# Nanobody mutants against a Deinococcus DUF7007 domain-containing protein

Target, a DUF7007 domain-containing protein from Deinococcus (possibly one domain of it): MGPDREELAPLPPQEVSPWGVVTFQEEVMPGVIFVETGSHGGYHLSPAVNERIPAPVRRANGYYEQDIEAALCAYFVPFPGANPTDVQVVLETQFPEIYAGIMRGDFKN

Starting nanobody, numbered sequentially along the chain: EVQLVESGGGVVQPGGSLRLSCAASGFTISRVNMYWYRQAAGIERELIASILRDGSIAYADSVKGRFTISRDNSENTMYLQMNSLRAEDTGLYYCVKLQILRSRRRRFGFDVHWGQGTLVTVSS

The predicted pose of the binder on its target:
């Protein structure tokens, strides 16, 4: 289930994100980096952590933007600071087809 | 400070009606997405109605045709008109605010607030 020991290593710092030049980043747990730019931000997941997210939901580059996509990664890869009740509201309202799949059990390991 | 205050809950017989109110302060309800949730004992919370910032309205199948969501932007208040009430409608009814934040706020760009809930009891 979890990544092997080599894949738990912190991600290398990144200078650029899909949202622009990185101005701040912080590892919130192994393989999950909060990334901020001048205009936007989100989460960068290591390849091993990103594989925990079901393929239909998974972003290929491992970046999940902070506005609503962060709820996708926070649901499947819970990390400190994520309020589960809030995450569930965001999934149910912003990704209703994914949420319905979760409730049916479509994304079991 | 964001506050959501539900009112209008009570005891009603099957087939009856109630109107719930959600008085909002600290934000403008027409600029965010607003929702009604309910929770009966031993059951997961259920999203039953939504009114989005663009005015789009949706209902869960369980209440469609019986419940009507609305908002009065001048009073900053959301409503839920509940008609043809059934025993299975019994529960705590919550109004919920979802705002997508476009700022450089840390961690999450969404902001969710819940009211305290108002109890609806449908019993004969």
């Amino acid at each position: 289930m979890g990544p092997d020991r080599e894949e738990l290593a912190p991600l290398p710092p990144q200078e650029v994100s899909p949202w622009g030049v990185v101005t701040f980043q912080e590892e919130v747990m192994p393989g999950v980096i909060f990334v901020e730019t001048g205009s936007h931000g989100g989460y960068h997941l290591s390849p091993a952590v990103n594989e925990r997210i079901p393929a239909p939901v998974r972003r290929a580059n491992g970046y999940y933007e902070q506005d609503i996509e962060a709820a996708l990664c926070a649901y499947f890869v819970p990390f400190p600071g994520a309020n589960p009740t809030d995450v569930q509201v965001v999934l149910e309202t912003q990704f209703p087809e994914i949420y319905a799949g979760i409730m049916r059990g479509d994304f079991k390991n | 400070e964001v506050q959501l205050v539900e009112s209008g809950g009570g005891v009603v017989q099957p087939g009856g009606s109630l109107r719930l109110s959600c008085a909002a302060s600290g934000f403008t309800i027409s600029r965010v997405n607003m929702y009604w949730y309910r929770q009966a004992a031993g059951i997961e919370r259920e999203l039953i109605a939504s009114i989005l910032r663009d005015g789009s309205i949706a209902y869960a199948d369980s209440v469609k045709g019986r419940f009507t969501i609305s908002r009065d932007n001048s009073e900053n208040t959301m409503y839920l008109q509940m008609n043809s009430l059934r025993a299975e409608d019994t529960g705590l009814y919550y109004c919920v605010k979802l705002q997508i934040l476009r700022s450089r706020r840390r961690r999450f760009g969404f902001d969710v607030h819940w009211g305290q809930g108002t109890l609806v009891t449908v019993s004969s």

Every structure and outcome here is a computed prediction, not a measurement.

## Mutant 1: N33->Q + F108->Y

The starting nanobody is the first template. Its N33, in CDR1, grazes target Q94, while F108, in CDR3, rests against target A70, A74, F79 and A82. The mutant underperforms in silico and is dropped.

Q33 has no lasting contact. Y108 hydrogen-bonds to the backbone of target A82 and trades A74 for G81. A hydroxyl may suit this largely nonpolar patch poorly, although the two changes are not separated.

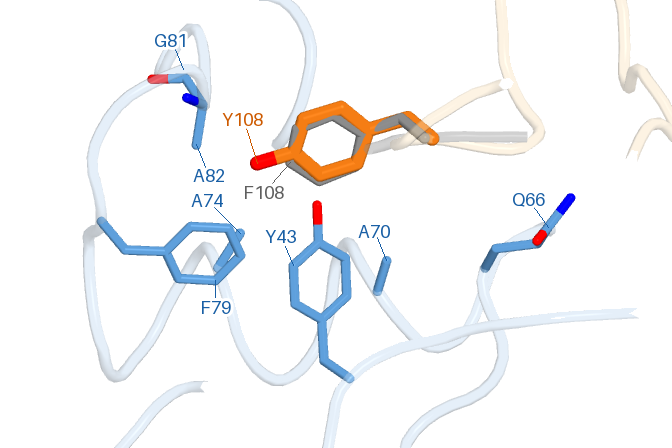
F108->Y near target A70, A74, F79 and A82, with the old side chain gray, the new one orange and target residues blue. Dashes in these pictures mark polar contacts in a single prediction; only those that persist from model to model count as bonds in the text.

## Mutant 2: I100->P + F108->S

In CDR3, I100 lies against target D67 and I68, and F108 covers the patch around target A70 and F79. Predicted affinity decreases sharply, so the template stays.

The mutant cannot be placed reliably on the target. Serine removes most of a hydrophobic side chain and proline restricts the backbone, so either could unsettle the loop.

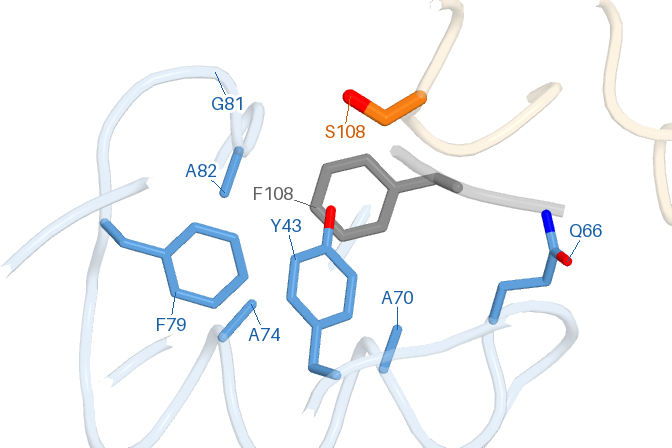
F108->S, overlaid on the template's pose, near target A70, A74, F79 and A82.

## Mutant 3: S103->A + R106->K

Binder S103 only brushes target Q66, as binder R106 does target F34. Predicted binding is essentially unchanged, and neither change is kept.

A103 remains marginal. K106 makes a backbone hydrogen bond to target Q66, while binder R104 stops packing against target G38. These conservative changes seem to exchange one small contact for another.

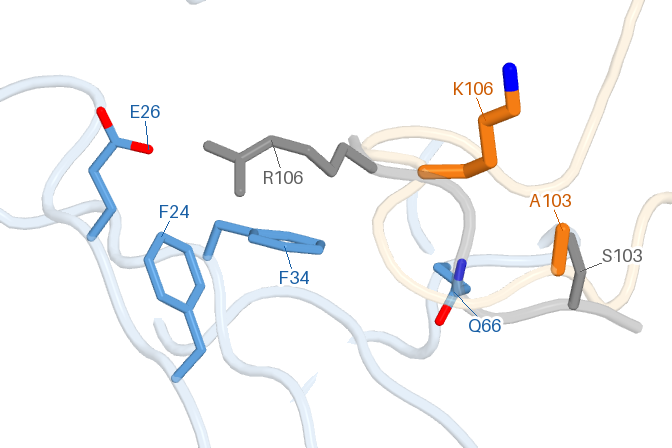
R106->K + S103->A beside target F24, E26, F34 and Q66.

## Mutant 4: F108->P + F110->W

Binder F108 touches target A70, A74, F79 and A82, and nearby F110 meets D86 and V90 on a target helix. This mutant outperforms the template in silico and replaces it.

W110 spans target I68, A70, A71, V87 and V90. P108 sits against target Y43, G81 and A82, and binder R107 loses its backbone hydrogen bond to Y43. The larger indole plausibly fills the hydrophobic space between the target helices while the compact proline leaves it room, but the credit belongs to the pair.

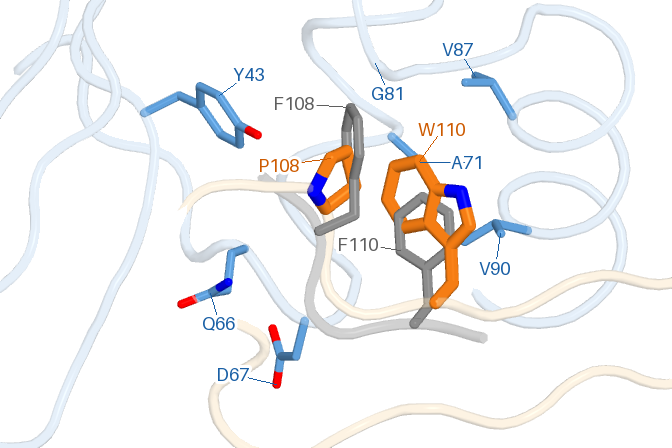
F110->W + F108->P among target Y43, A71, G81, V87 and V90.

## Mutant 5: I100->F + G109->Y

Binder I100 contacts target D67 and I68, and G109 shares a backbone-to-backbone hydrogen bond with target Q66. The changes are predicted to impair binding and are discarded.

F100 additionally reaches target V90 and Q94. Y109 lies against target F34, Y43 and Q66, but the backbone bond is gone. Glycine may permit a close approach whose loss the extra aromatic packing cannot repay.

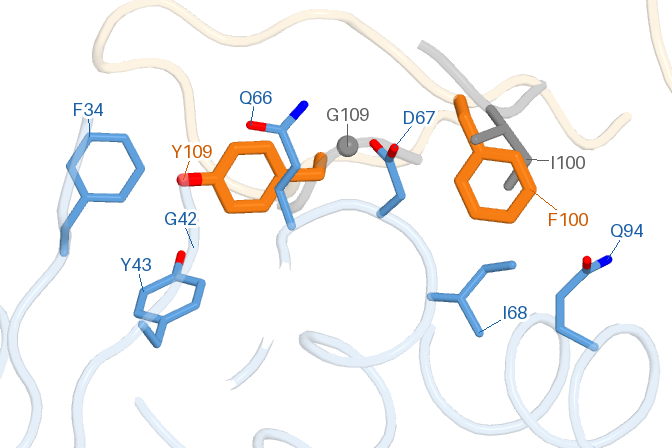
G109->Y + I100->F with target F34, Y43, Q66, D67, I68 and Q94.

## Mutant 6: R106->G + P108->Q

In the current template, R106 lies across target F24 and F34, and P108 meets target Y43, G81 and A82. Predicted affinity decreases, leaving the template in place.

G106 only skims target F34 and Q66. Q108 hydrogen-bonds to the backbone of target G81, and binder R107 regains its backbone bond to target Y43. These polar contacts apparently do not make up for the packing lost at both positions, and the loop may also be more flexible.

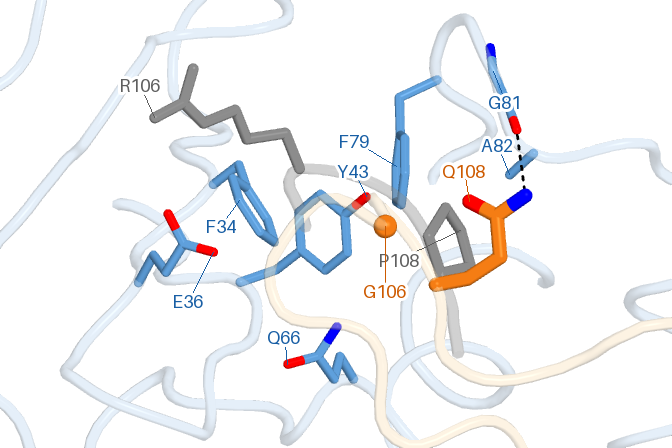
P108->Q + R106->G near target F34, Y43, Q66, G81 and A82.

## Mutant 7: R104->H + R107->I

Both CDR3 arginines hydrogen-bond to target Q66 through their backbones. The mutant underperforms in silico by a wide margin and is set aside.

H104 now bonds to target E36, and I107 touches target G81. Binder R102 gains a bond to the backbone of target S39, and binder R106 forms a salt bridge with target E26. The loop appears to rearrange, and losing both bonds to Q66 may outweigh these gains.

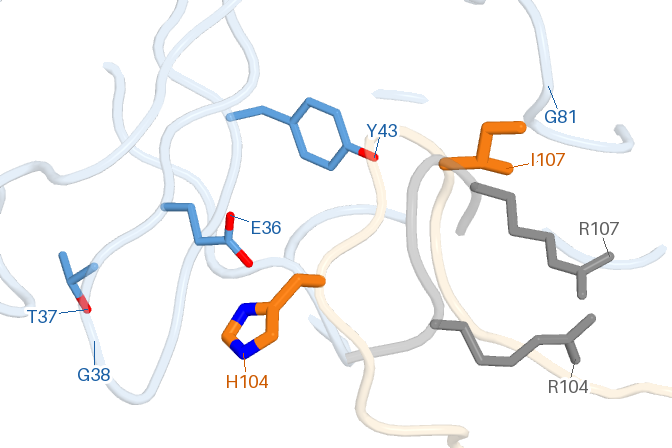
R104->H + R107->I near target E36, Y43 and G81, with the template overlaid on the new pose.

## Mutant 8: Y35->D + V112->H

Y35, in CDR1, leans on target T93, while V112, in CDR3, contacts D86 and V89 of the same target helix. The pair is predicted to impair binding severely and is not kept.

No dependable bound arrangement emerges. Both changes put more polar groups against the helix, and D35 may also be repelled by the nearby target E92.

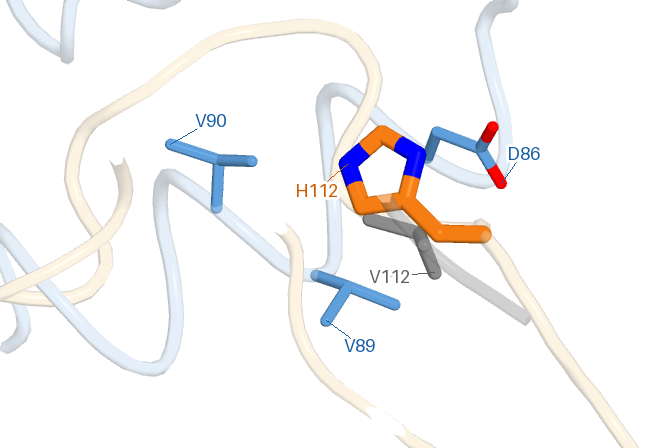
V112->H, overlaid on the template's pose, beside target D86, V89 and V90.

## Mutant 9: P108->F + W110->L

Binder P108 touches target Y43, G81 and A82, while W110 covers target I68, A70, A71, V87 and V90. There is a large decrease in predicted affinity, and the template stands.

L110 reaches only target D67 and V90. F108 moves onto target A70, A71, D86, V87 and V90, much of the surface that tryptophan vacates. This suggests that the site favors a large ring, and that supplying one from position 108 is a poor substitute.

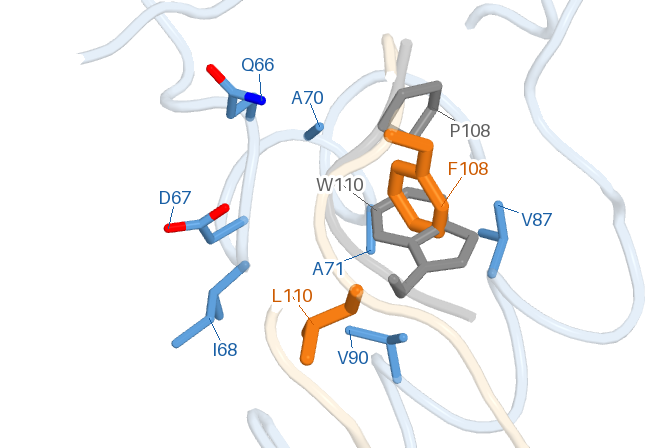
P108->F + W110->L among target D67, I68, A70, A71, V87 and V90.

## Mutant 10: N33->F + R107->G

Binder N33 makes only glancing contact with target Q94, and R107 bonds through its backbone to target Q66. The changes are predicted to improve binding, and both enter the template.

F33 is just as peripheral as asparagine. G107 keeps the bond to Q66, and the backbone of binder R105 gains one. Glycine may help the loop settle around Q66, though a contribution from F33 cannot be excluded.

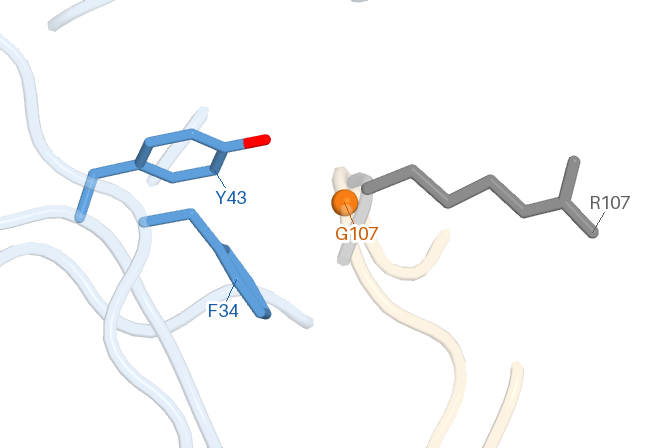
R107->G beside target F34 and Y43.

## Mutant 11: F33->H + G107->S

Binder F33 grazes target Q94, and G107 holds its backbone bond to target Q66. In silico the mutant performs about as well as the template, which is retained.

H33 and S107 repeat those contacts, although binder R105 loses its bond to Q66. Both positions seem to tolerate some variation, and the R105 bond alone does not appear decisive.

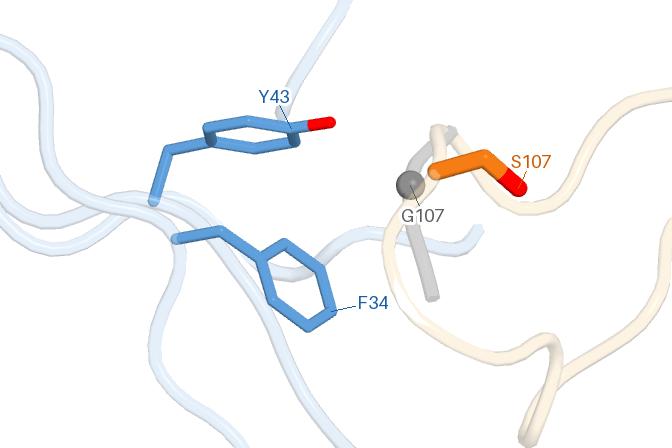
G107->S next to target F34 and Y43.

## Mutant 12: I100->V + R106->S

Binder I100 sits against target D67 and I68. R106 now rests on target F24, F34 and E36, forming a salt bridge with the last. Predicted affinity decreases steeply, so both changes are dropped.

V100 retains only D67, and S106 scarcely reaches target G81. Binder R105 and G107 lose their bonds to target Q66, although Y35 gains one to target Q94. The long, charged arginine probably helps secure the loop, and shortening I100 may add to the loss.

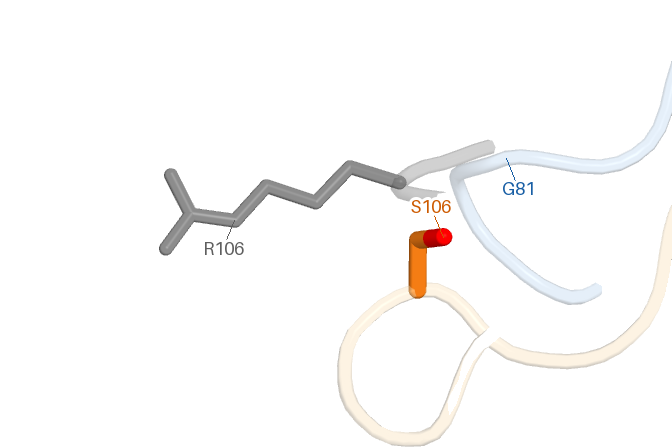
R106->S near target G81, with the template overlaid on the new pose.

## Mutant 13: P108->N + V112->Q

Binder P108 contacts target G81 and A82, and V112 contacts target D86 and V89. The mutant greatly underperforms in silico and goes no further.

Its position on the target is too uncertain to assign contacts. Replacing compact nonpolar side chains with amides may be costly because amides need hydrogen-bond partners when buried.

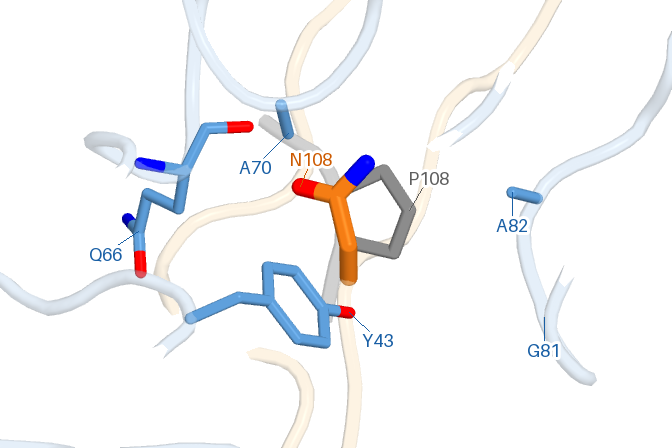
P108->N near target Y43, Q66, A70, G81 and A82.

## Mutant 14: R104->I + G107->R

Binder R104 only skims target E36 in this template, and G107 bonds to target Q66 through its backbone. Predicted affinity stays about level, and the template is unchanged.

I104 settles against target E36, S39 and H40, while R107 preserves the Q66 bond. That bond needs no particular side chain, which may explain the tolerance. Alternatively, new packing at 104 could offset a cost of restoring arginine at 107.

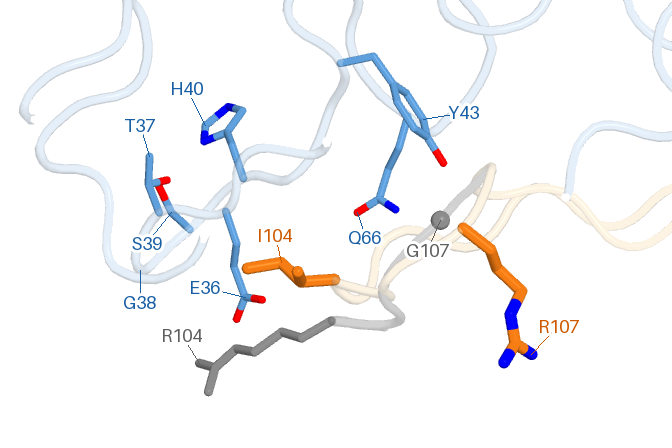
R104->I + G107->R with target E36, S39, H40, Y43 and Q66.

## Mutant 15: R31->E + R105->P

R31, in CDR1, has no persistent contact with the target, while R105, in CDR3, makes a backbone hydrogen bond to target Q66. Predicted affinity increases, and this mutant becomes the template.

E31 likewise has no stable partner, P105 keeps the Q66 bond, and binder Y35 gains a hydrogen bond to target Q94. The contacts at the changed positions do not explain the gain. Proline might hold the loop in its bound shape while its carbonyl still accepts a hydrogen bond.

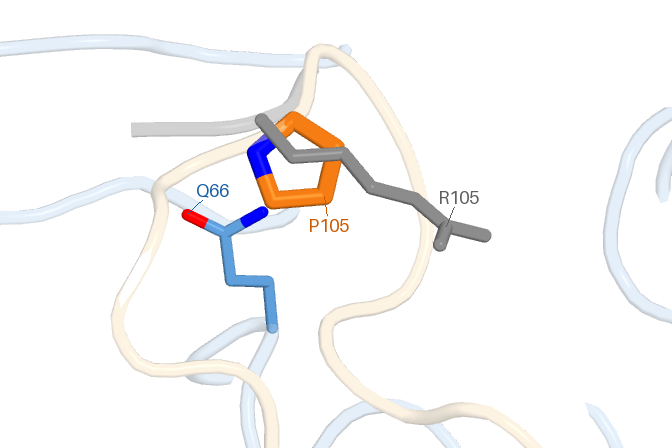
R105->P beside target Q66.

## Mutant 16: R104->L + G109->D

Binder R104 now bonds to the backbone of target S39 and lies against H40. G109 pairs its backbone with that of target Q66. The changes are predicted to impair binding strongly and are rejected.

The nanobody shifts on the target. L104 merely brushes target F34, D109 finds no lasting partner, and binder P105 leaves Q66 for target F24 and F34. As with tyrosine, replacing G109 coincides with loss of its backbone bond. Aspartate may also be unwelcome near target D67.

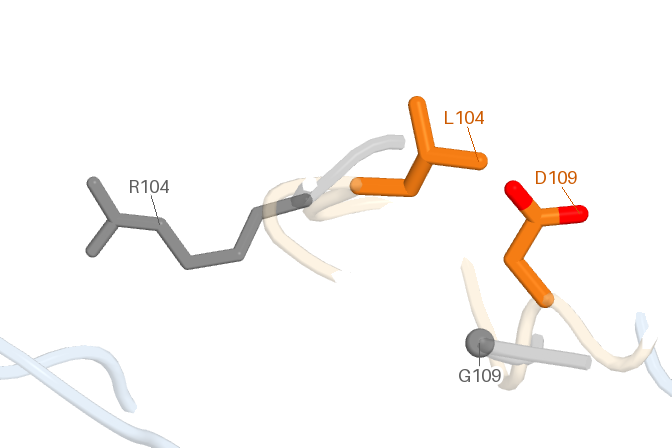
R104->L + G109->D, with the template overlaid on the new pose and no target residue near enough to draw.

## Mutant 17: W110->L + V112->H

Binder W110 fills the site lined by target I68, A70, A71, V87 and V90, and V112 adjoins target D86 and V89. In silico the mutant underperforms heavily, so the template holds.

No trustworthy complex is predicted. Each change has also appeared with a different partner in a much poorer mutant, which supports a need for bulk at 110 and nonpolar packing at 112 without isolating either.

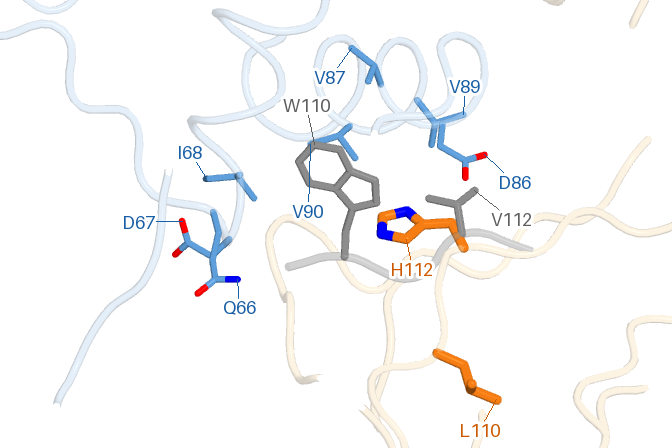
W110->L + V112->H, overlaid on the template's pose, near target I68, D86, V87, V89 and V90.

## Mutant 18: L98->I + I100->V

Near the start of CDR3, L98 touches target Q94, and I100 touches target D67 and I68. Predicted affinity decreases, and neither change is adopted.

I98 moves to target V89 and T93, while V100 keeps both its neighbors. Binder R102 engages target H40, but P105 loses its bond to target Q66, and R106 loses target F34 and the E36 salt bridge. Small differences in shape at the loop's base seem to spread to its tip.

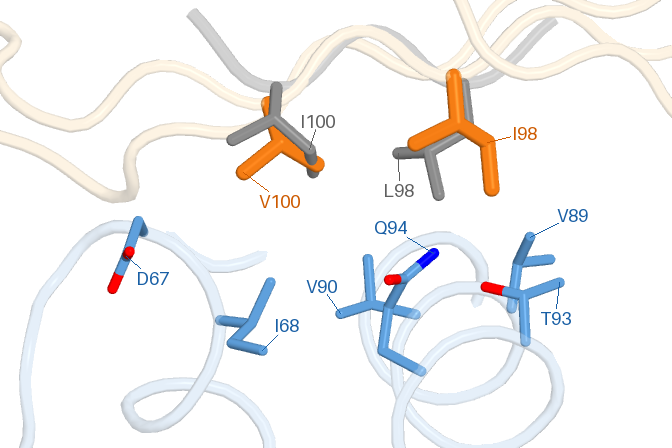
L98->I + I100->V among target D67, I68, V89, T93 and Q94.

## Mutant 19: R104->Y + G107->E

Binder R104 engages target S39 and H40, and G107 makes its backbone bond to target Q66. The mutant underperforms the template in silico and is not carried forward.

Y104 makes no stable contact. E107 keeps the Q66 bond, but binder P105 loses its own, and Y35 loses its bond to target Q94. The missing arginine contacts, or added negative charge facing an acidic target, could account for the result.

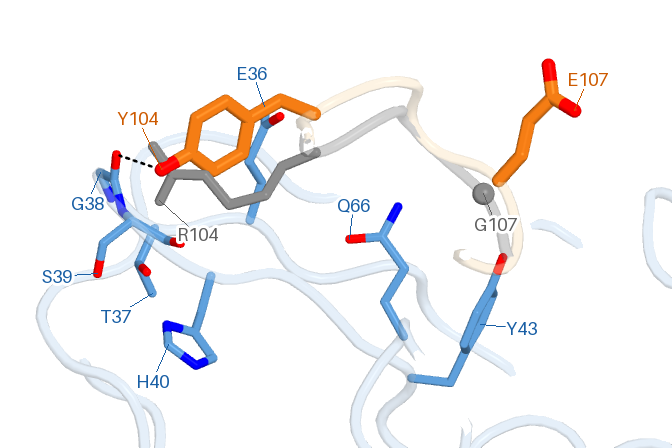
R104->Y + G107->E near target E36, S39, H40, Y43 and Q66.

## Final design: R31->E + N33->F + R105->P + R107->G + F108->P + F110->W

The best design is mutant 15, which also carries the changes from mutants 4 and 10. It far outperforms the starting nanobody in silico, and its interface is predicted with confidence.

Final sequence: EVQLVESGGGVVQPGGSLRLSCAASGFTISEVFMYWYRQAAGIERELIASILRDGSIAYADSVKGRFTISRDNSENTMYLQMNSLRAEDTGLYYCVKLQILRSRPRGPGWDVHWGQGTLVTVSS

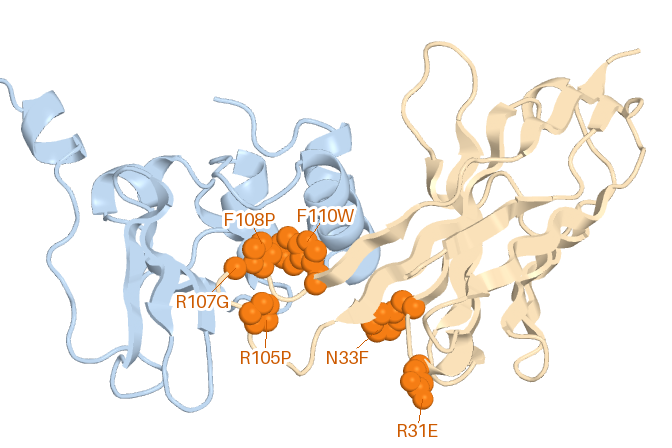
The whole final complex, with the target pale blue, the binder pale orange and side chains that differ from the start as orange spheres.

## What this target wants from a binder

The predictions favor a CDR3 that combines hydrophobic packing with backbone hydrogen bonds. Because every mutant has paired changes, preferences at single positions are inferences.

A large aromatic at binder 110, best as tryptophan alongside P108, fills the site formed by target I68, A70, A71, V87 and V90. Binder L98, I100 and V112 supply aliphatic packing around it. The target helix from T85 to Q94 also meets binder Y35 and the framework residues Y37, L47 and W114, although those framework positions are untested.

The backbones of binder P105, G107 and G109 bond to target Q66, with glycine favored at 109. Position 106 appears to want a long, positive side chain that can lie across target F24 and F34 and pair with E36. Binder positions 33, 103, 104 and 107 accept some substitutions, though several mutants involving 104 and 107 fare worse.

The predictions disfavor mutants with polar side chains at binder 108 or 112, leucine at 110, a short residue at 106, or replacements for I100 or G109. They also disfavor those with acidic residues at interface positions 35, 107 and 109. Extra contacts are a poor guide when they come at the expense of the hydrophobic site or the loop's fit around target Q66.